Fitting a nanobody to a nucleotidyltransferase domain

A protein surface that mixes greasy and charged side chains poses two problems at once: a binder must cover the nonpolar atoms, and it must offer suitable partners to the charges it screens from water. The target here, a nucleotidyltransferase domain-containing protein from Deinococci, presents such a surface along a helix and a neighbouring strand. The binder is a nanobody. Every structure and outcome below is a computer prediction, and none is a laboratory measurement.

Target sequence: MSRARAREREALIREASAYAERLRRELPGAQVFLYGSVARGDWNLHSDIDLLVVGDLPAEPLARSALLYRFVQGHEEPKGLTHDEFGKLKHQGKLWYLAGALEL

Starting nanobody: EVQLQASGGGFVQPGGSLRLSCAASGSTGSFDAVGWFRQAPGKEREFVSAISLGSDIKSYYADSVKGRFTISRDNSKNTVYLQMNSLRAEDTATYYCAPGIEDSGGNFQFYWGQGTQVTVSS

Here is the predicted structure of the unmutated complex.
Amino acid sequence: MSRARAREREALIREASAYAERLRRELPGAQVFLYGSVARGDWNLHSDIDLLVVGDLPAEPLARSALLYRFVQGHEEPKGLTHDEFGKLKHQGKLWYLAGALEL
Amino acid sequence: EVQLQASGGGFVQPGGSLRLSCAASGSTGSFDAVGWFRQAPGKEREFVSAISLGSDIKSYYADSVKGRFTISRDNSKNTVYLQMNSLRAEDTATYYCAPGIEDSGGNFQFYWGQGTQVTVSS
């Protein structure tokens, strides 16, 4: 990875981390993972910053998404799971896309 | 792909009101929610409000607009509205309505279309 591309990735990670900081002010126990193309290193101009939030989230899907989107200020695309949902999906092998994810 | 078209923007003085409309422009009729987003010049898009389209109507608001904006739907016209009252200069933005589709993971994905300009000048 070139020095310029490494600096670009660092800026995207800072944006993702800023999201996590804003979110944790309301949800202090939440885990936030950066996954997708930024985490893998193969992002492009059109890539979103893919974030998974694991925490004490509403069970109702629109409430959950409305909460997560309140903290978006840039290119973040957040998804959320409760701790129970995360555990179940992990047991089922359905979190393969988190391979190489960065916990923020 | 479902796209919604926002309309009803315009110029208004601070303290004034506008009502935005959101109507489907695609051939698909299946989406689970409508979200309103806005983008001011030089800034990223931010969430404004969302409403569910199922039998159990729920609505949500960003803190910056609570008490001033009301999201609603008219079943007879298949249209979602955003009533914006007590408008302020910081509400100046392009407003987008976006269909929301619930995924299998209990999250919504929103899809943006063209927006309508709201300008609040003092």

Residues are numbered sequentially along each chain, without an antibody numbering scheme. At the start, the nanobody's framework residues Phe37, Phe47 and Tyr60 lie against the target helix bearing Leu62, Ala66, Tyr69 and Arg70. Its third variable loop, CDR3, touches the same helix and reaches target Lys79 and Gly80 on the strand. Each round makes one or more swaps in the incumbent, the best nanobody so far, and is judged against it.

Round 1 tries Asp103→Arg in CDR3, where the aspartate forms a salt bridge with target Lys79. Computed binding goes down. The arginine finds no lasting partner, and the likely cost is the loss of an attractive charge pair, with a positive group now facing a lysine.

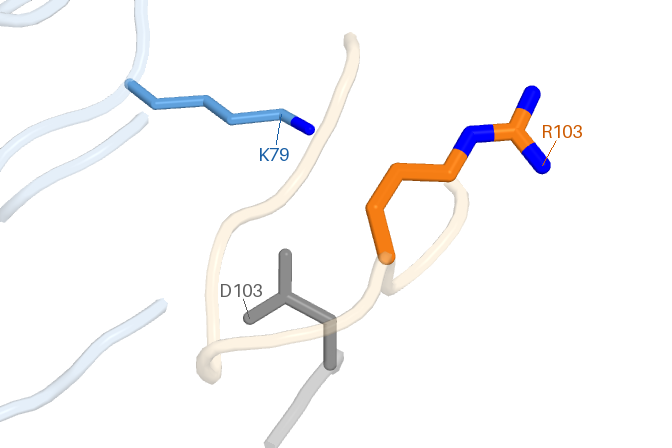
Asp103→Arg beside target Lys79, with the old side chain gray, the new one orange and the target blue. Here and below, any dashes link polar atoms that lie close in one sampled model; the text counts only contacts that most of the models share.

In round 2, Glu102→Asp shortens a CDR3 side chain that rests on target Pro61. The swap is predicted to be harmless, and the incumbent stays. Aspartate still reaches the proline. The backbone of binder Gly106 gains a hydrogen bond to target Arg64 while binder Phe108 loses its packing on target Ser65, changes that may offset each other.

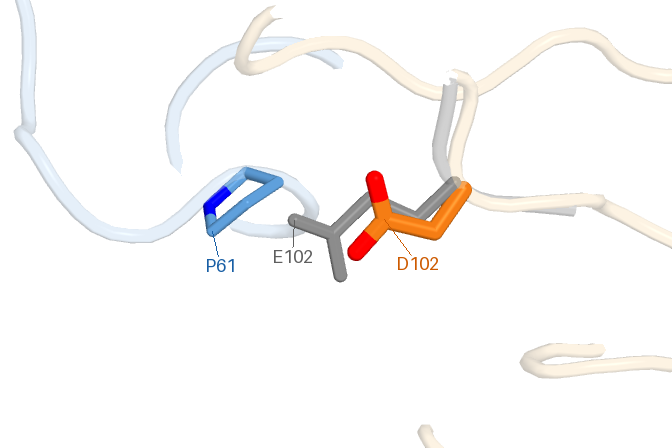
Glu102→Asp next to target Pro61.

Round 3 makes Lys58→Pro in CDR2, where the lysine lies against target Glu60. The modelled interaction gets weaker. Proline holds no steady contact, so the loss may reflect the missing lysine, proline's restriction of the backbone, or both.

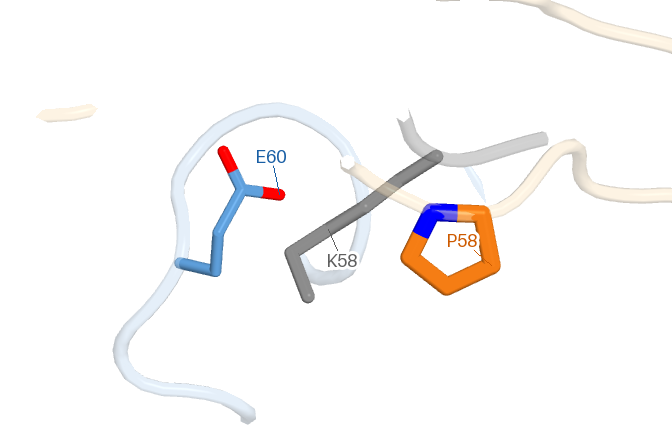
Lys58→Pro near target Glu60.

Round 4 combines Ala50→Ser + Ile51→Val, two CDR2 positions that only graze target Leu62. Computed binding goes down sharply, and the model no longer places the nanobody with confidence. Such light contacts do not explain so large an effect, and neither swap can be singled out.

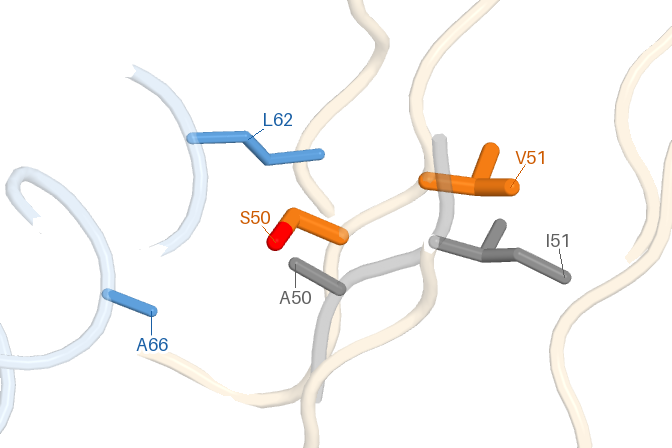
Ala50→Ser + Ile51→Val with target Leu62 and Ala66.

Round 5 tries Ala33→Val + Ala50→Pro. Binder Ala33, in CDR1, sits against target Leu62, which Ala50 just brushes. The pair is predicted to be harmful. Both new residues meet Leu62, but binder Tyr60 loses its hydrogen bond to target Glu60, and binder Phe47 and Asp63 let go of target Arg70. Added bulk at one spot may shift the framework off its other contacts.

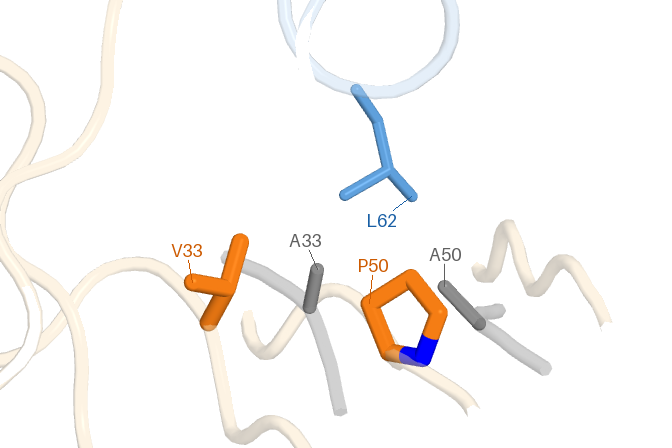
Ala33→Val + Ala50→Pro around target Leu62.

Round 6 changes CDR3 with Asn107→Leu + Phe110→Ile. The asparagine lies on target Lys79 and Gly80 and hydrogen bonds to the Gly80 backbone, while the phenylalanine meets target Tyr69. The modelled interaction gets much weaker, leaving no reliable arrangement to inspect. A leucine side chain cannot hydrogen bond and isoleucine lacks a flat ring, so either loss could be responsible.

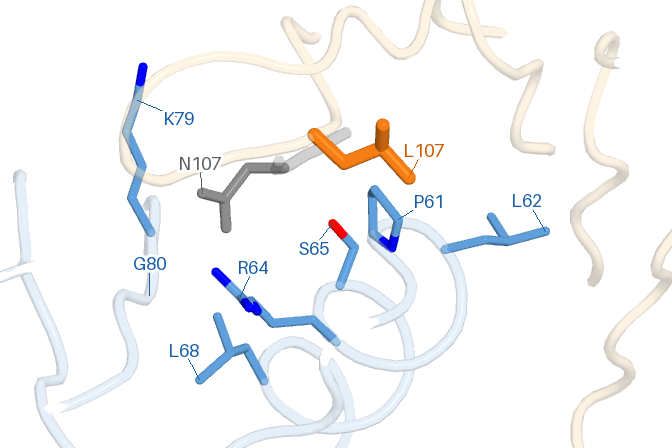
Asn107→Leu among target Arg64, Ser65, Lys79 and Gly80.

Round 7, still working from the starting nanobody, makes Gly106→Lys + Phe108→Ile. The glycine skims target Pro61 and Arg64. The phenylalanine covers target Pro61, Leu62 and Ser65, with a backbone hydrogen bond to the serine. Computed binding goes up, and both swaps enter the incumbent. Ile108 keeps the phenylalanine's contacts, while Lys106 lies along target Leu81 and Glu85 and hydrogen bonds through its backbone to Arg64. Binder Phe47 slips off target Arg70. The lysine's added reach is a plausible benefit, though neither swap is tested alone.

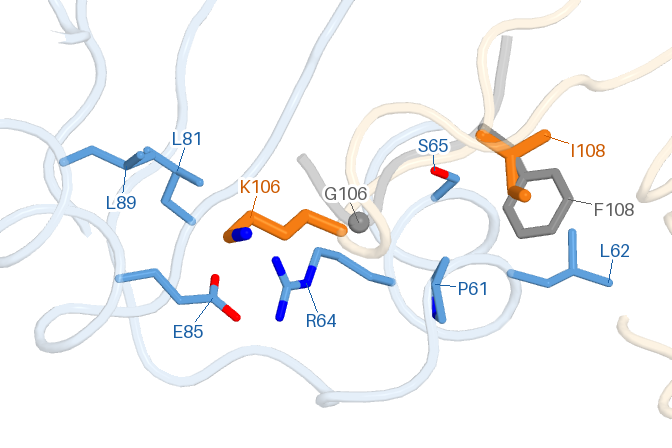
Gly106→Lys + Phe108→Ile with target Pro61, Leu62, Arg64, Ser65, Leu81 and Glu85.

Round 8 tries Gly105→Asn at a CDR3 position in faint contact with target Ala59 and Pro61. Computed binding holds about level, and the swap is not kept. Asn105 takes over target Arg64 and Leu81 from binder Lys106, which also leaves target Glu85, and binder Gln109 gains a hydrogen bond to target Lys79. The loop seems mostly to redistribute its contacts.

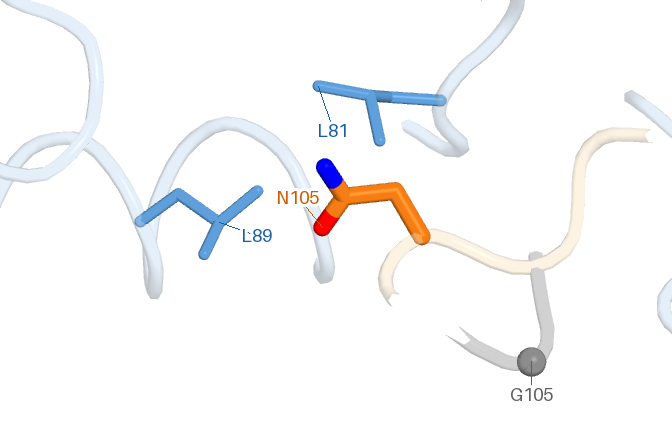
Gly105→Asn near target Leu81 and Leu89, with the old binder laid onto the new pose.

In round 9, Gln109→Tyr replaces a CDR3 glutamine that scarcely reaches target Glu77 and Lys79. The modelled interaction gets weaker. The tyrosine settles against Lys79, but binder Asp103 loses its salt bridge to that lysine. The new packing apparently fails to repay the lost charge pair.

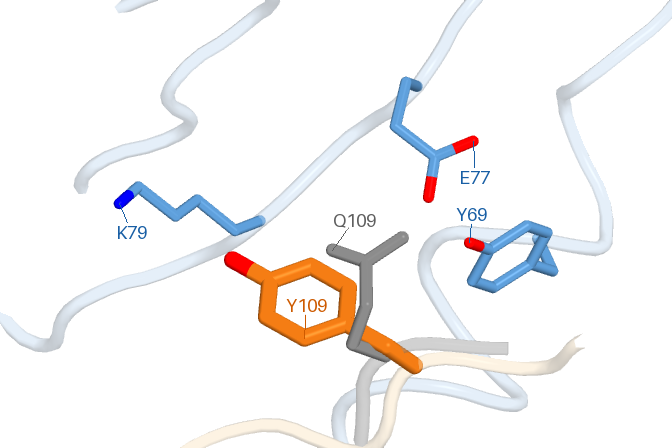
Gln109→Tyr with target Tyr69, Glu77 and Lys79.

Round 10 makes Asn107→Tyr + Phe110→Ser, at the residues that meet target Lys79 and Gly80 and target Tyr69, respectively. The pair is predicted to be very harmful, and no trustworthy complex emerges. Tyrosine may be too bulky for the asparagine's place, or serine too small to cover Tyr69.

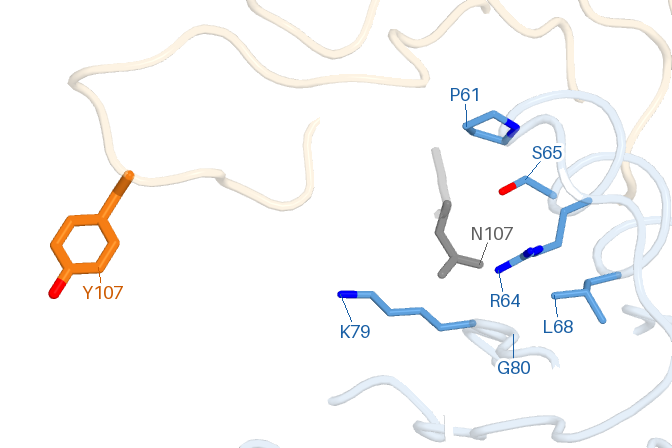
Asn107→Tyr near target Lys79 and Gly80, with the variant laid onto the earlier design's pose.

Round 11 pairs Lys106→Arg + Phe110→Gly. The lysine contacts target Arg64, Leu81 and Glu85, and the phenylalanine leans on target Tyr69. Computed binding goes down steeply, and the nanobody's placement becomes uncertain. Since arginine preserves the charge, removal of the ring is the likelier cause, although the two swaps are not separated.

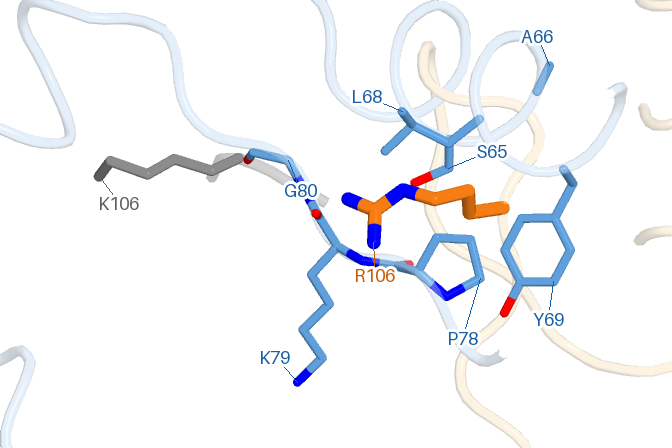
Lys106→Arg with target Ser65, Tyr69, Lys79 and Gly80, the variant laid onto the earlier design's pose.

Round 12 tries Lys106→Asp alone, reversing the charge that lies beside target Leu81 and Glu85. The modelled interaction gets weaker. The lysine's contacts disappear and the new carboxylate sits close to that of Glu85, which suggests repulsion between like charges.

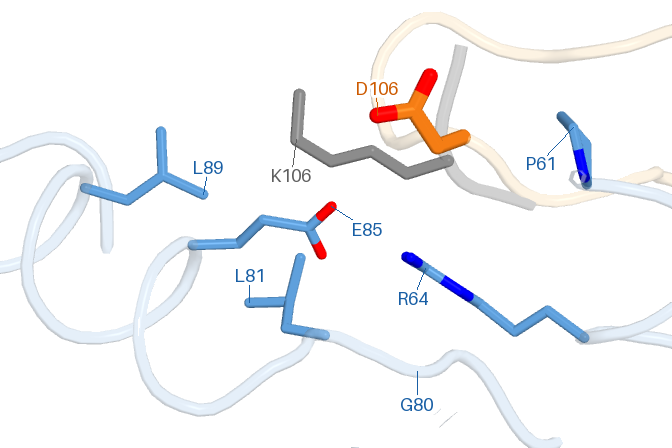
Lys106→Asp with target Arg64, Leu81 and Glu85.

Round 13 combines Ile51→Phe + Asn107→Asp. The isoleucine hardly meets target Leu62, while the asparagine rests on target Lys79 and bonds to the Gly80 backbone. Computed binding goes far down, with no dependable structure. Aspartate has nearly the shape of asparagine but carries a charge and lacks its hydrogen bond donor. That may matter here, as may the larger side chain at binder position 51.

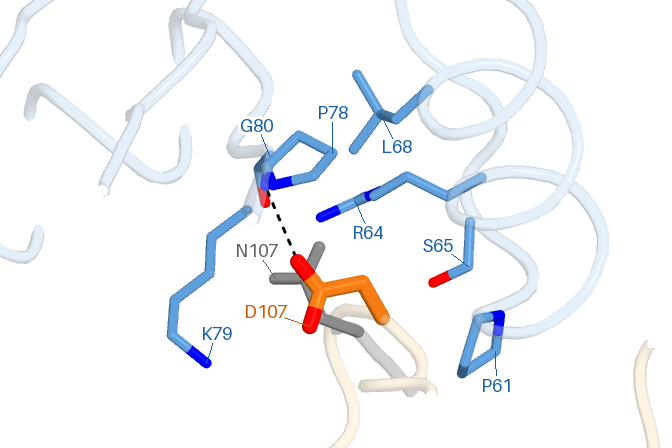
Asn107→Asp among target Ser65, Leu68, Lys79 and Gly80.

In round 14, Lys106→Thr puts a short, neutral residue where the lysine meets target Arg64, Leu81 and Glu85. The swap is predicted to be harmless, and the incumbent keeps its lysine. Threonine retains the backbone bond to Arg64 and the contact with Leu81, so reaching Glu85 with a positive side chain appears dispensable.

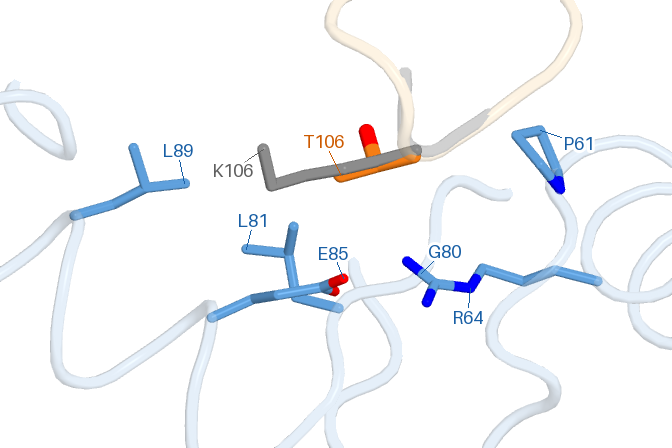
Lys106→Thr with target Arg64, Leu81 and Glu85.

Round 15 makes Val34→Ala + Gln109→Arg. The CDR1 valine has no persistent target contact, and the glutamine only brushes target Glu77 and Lys79. The modelled interaction gets stronger, and both swaps are carried forward. Arg109 forms salt bridges with target Asp48 and Glu77, binder Phe47 regains target Arg70, and the backbone of binder Phe110 hydrogen bonds to target Tyr69. Arginine's broad charged group suits a pair of carboxylates and probably contributes. Ala34 makes no steady contact, but an indirect effect cannot be excluded.

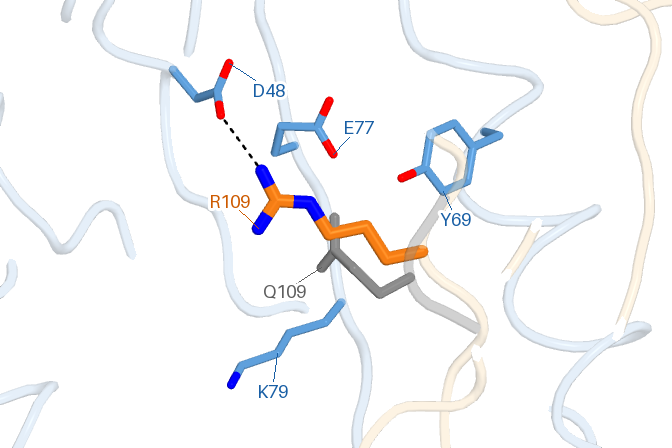
Gln109→Arg with target Asp48, Tyr69, Glu77 and Lys79.

Round 16 tries Ala33→Leu, enlarging the CDR1 residue that sits against target Leu62. Computed binding goes up, and this variant becomes the incumbent. The leucine itself only grazes Leu62. Binder Glu44 leaves target Gln73 for a salt bridge with target Arg70, binder Phe47 trades Arg70 for Leu62, and binder Phe37 loses target Tyr69. The leucine's own contact does not explain the gain, which may come from a resettling of the framework.

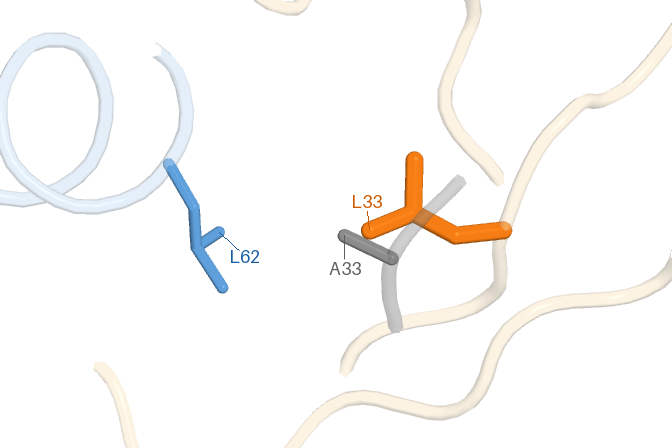
Ala33→Leu beside target Leu62.

Round 17 pairs Leu33→Val + Asp103→Asn, altering that light touch on target Leu62 and the salt bridge to target Lys79. The modelled interaction gets much weaker. Val33 still skims Leu62, but Asn103 has no steady partner. Binder Glu44 loses target Arg70 and binder Phe47 loses Leu62, despite new packing elsewhere on the helix. The lost charge pairs are a likely cause, with the share of each swap unknown.

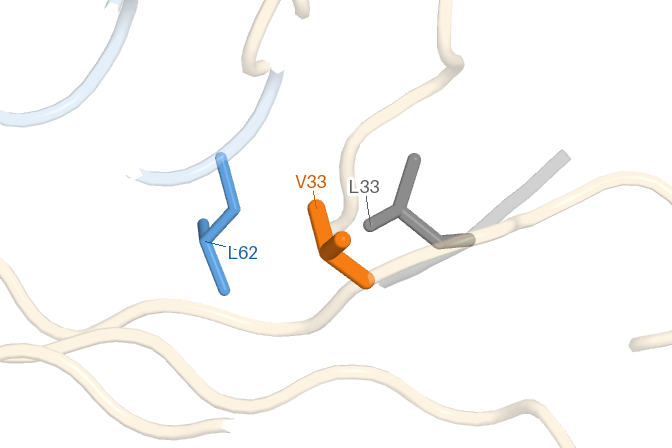
Leu33→Val beside target Leu62.

Round 18 makes Gly105→Lys + Asn107→Ala. The glycine just reaches target Pro61, and the asparagine holds target Lys79 and the Gly80 backbone. The pair is predicted to be severely harmful, and the model finds no convincing placement. Losing the asparagine's hydrogen bond would fit the other variants at that position, but the added lysine could also interfere.

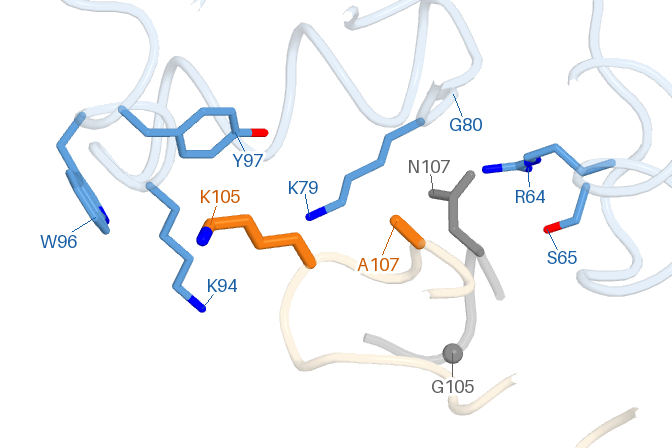
Gly105→Lys + Asn107→Ala with target Arg64, Ser65, Lys79 and Gly80.

The best design overall is the incumbent from round 16, carrying Ala33→Leu + Val34→Ala + Gly106→Lys + Phe108→Ile + Gln109→Arg. Its computed binding is far stronger than that of the starting nanobody, and its interface is predicted with confidence.

Final nanobody: EVQLQASGGGFVQPGGSLRLSCAASGSTGSFDLAGWFRQAPGKEREFVSAISLGSDIKSYYADSVKGRFTISRDNSKNTVYLQMNSLRAEDTATYYCAPGIEDSGKNIRFYWGQGTQVTVSS

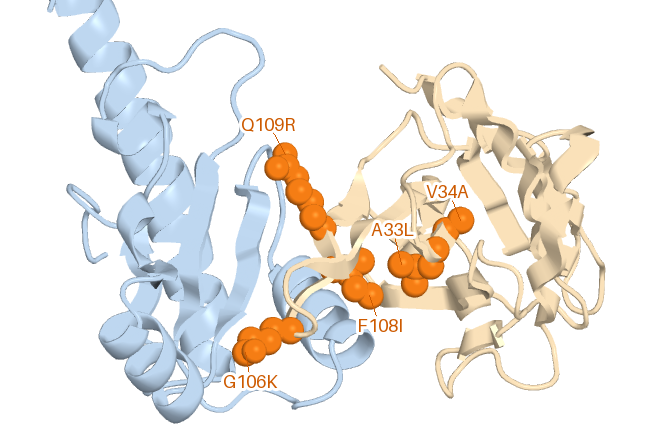
The whole final complex, with the target pale blue, the binder pale orange and side chains that differ from the start as orange spheres.

For this target, the predictions favor a CDR3 that matches the charges around the strand: an acid at binder position 103 for target Lys79, and arginine at 109 for target Asp48 and Glu77. They also favor keeping binder Asn107 against the target Gly80 backbone and binder Phe110 against target Tyr69 and Leu62. Every variant replacing either loses a confident fit, though each also carries a second swap. Binder position 108 suits a nonpolar side chain over target Pro61 and Leu62, and position 106 accepts lysine or threonine.

Along the helix, the favored arrangement has binder Phe47 and Tyr60 covering target Leu62 and binder Glu44 paired with target Arg70, with leucine at binder position 33 apparently helping indirectly. In the nanobody, the predictions argue against an acid at 106, a positive charge at 103, proline at 58, tyrosine at 109 and the tested combinations involving 50 or 51. Extra packing is not expected to help when it costs an existing salt bridge.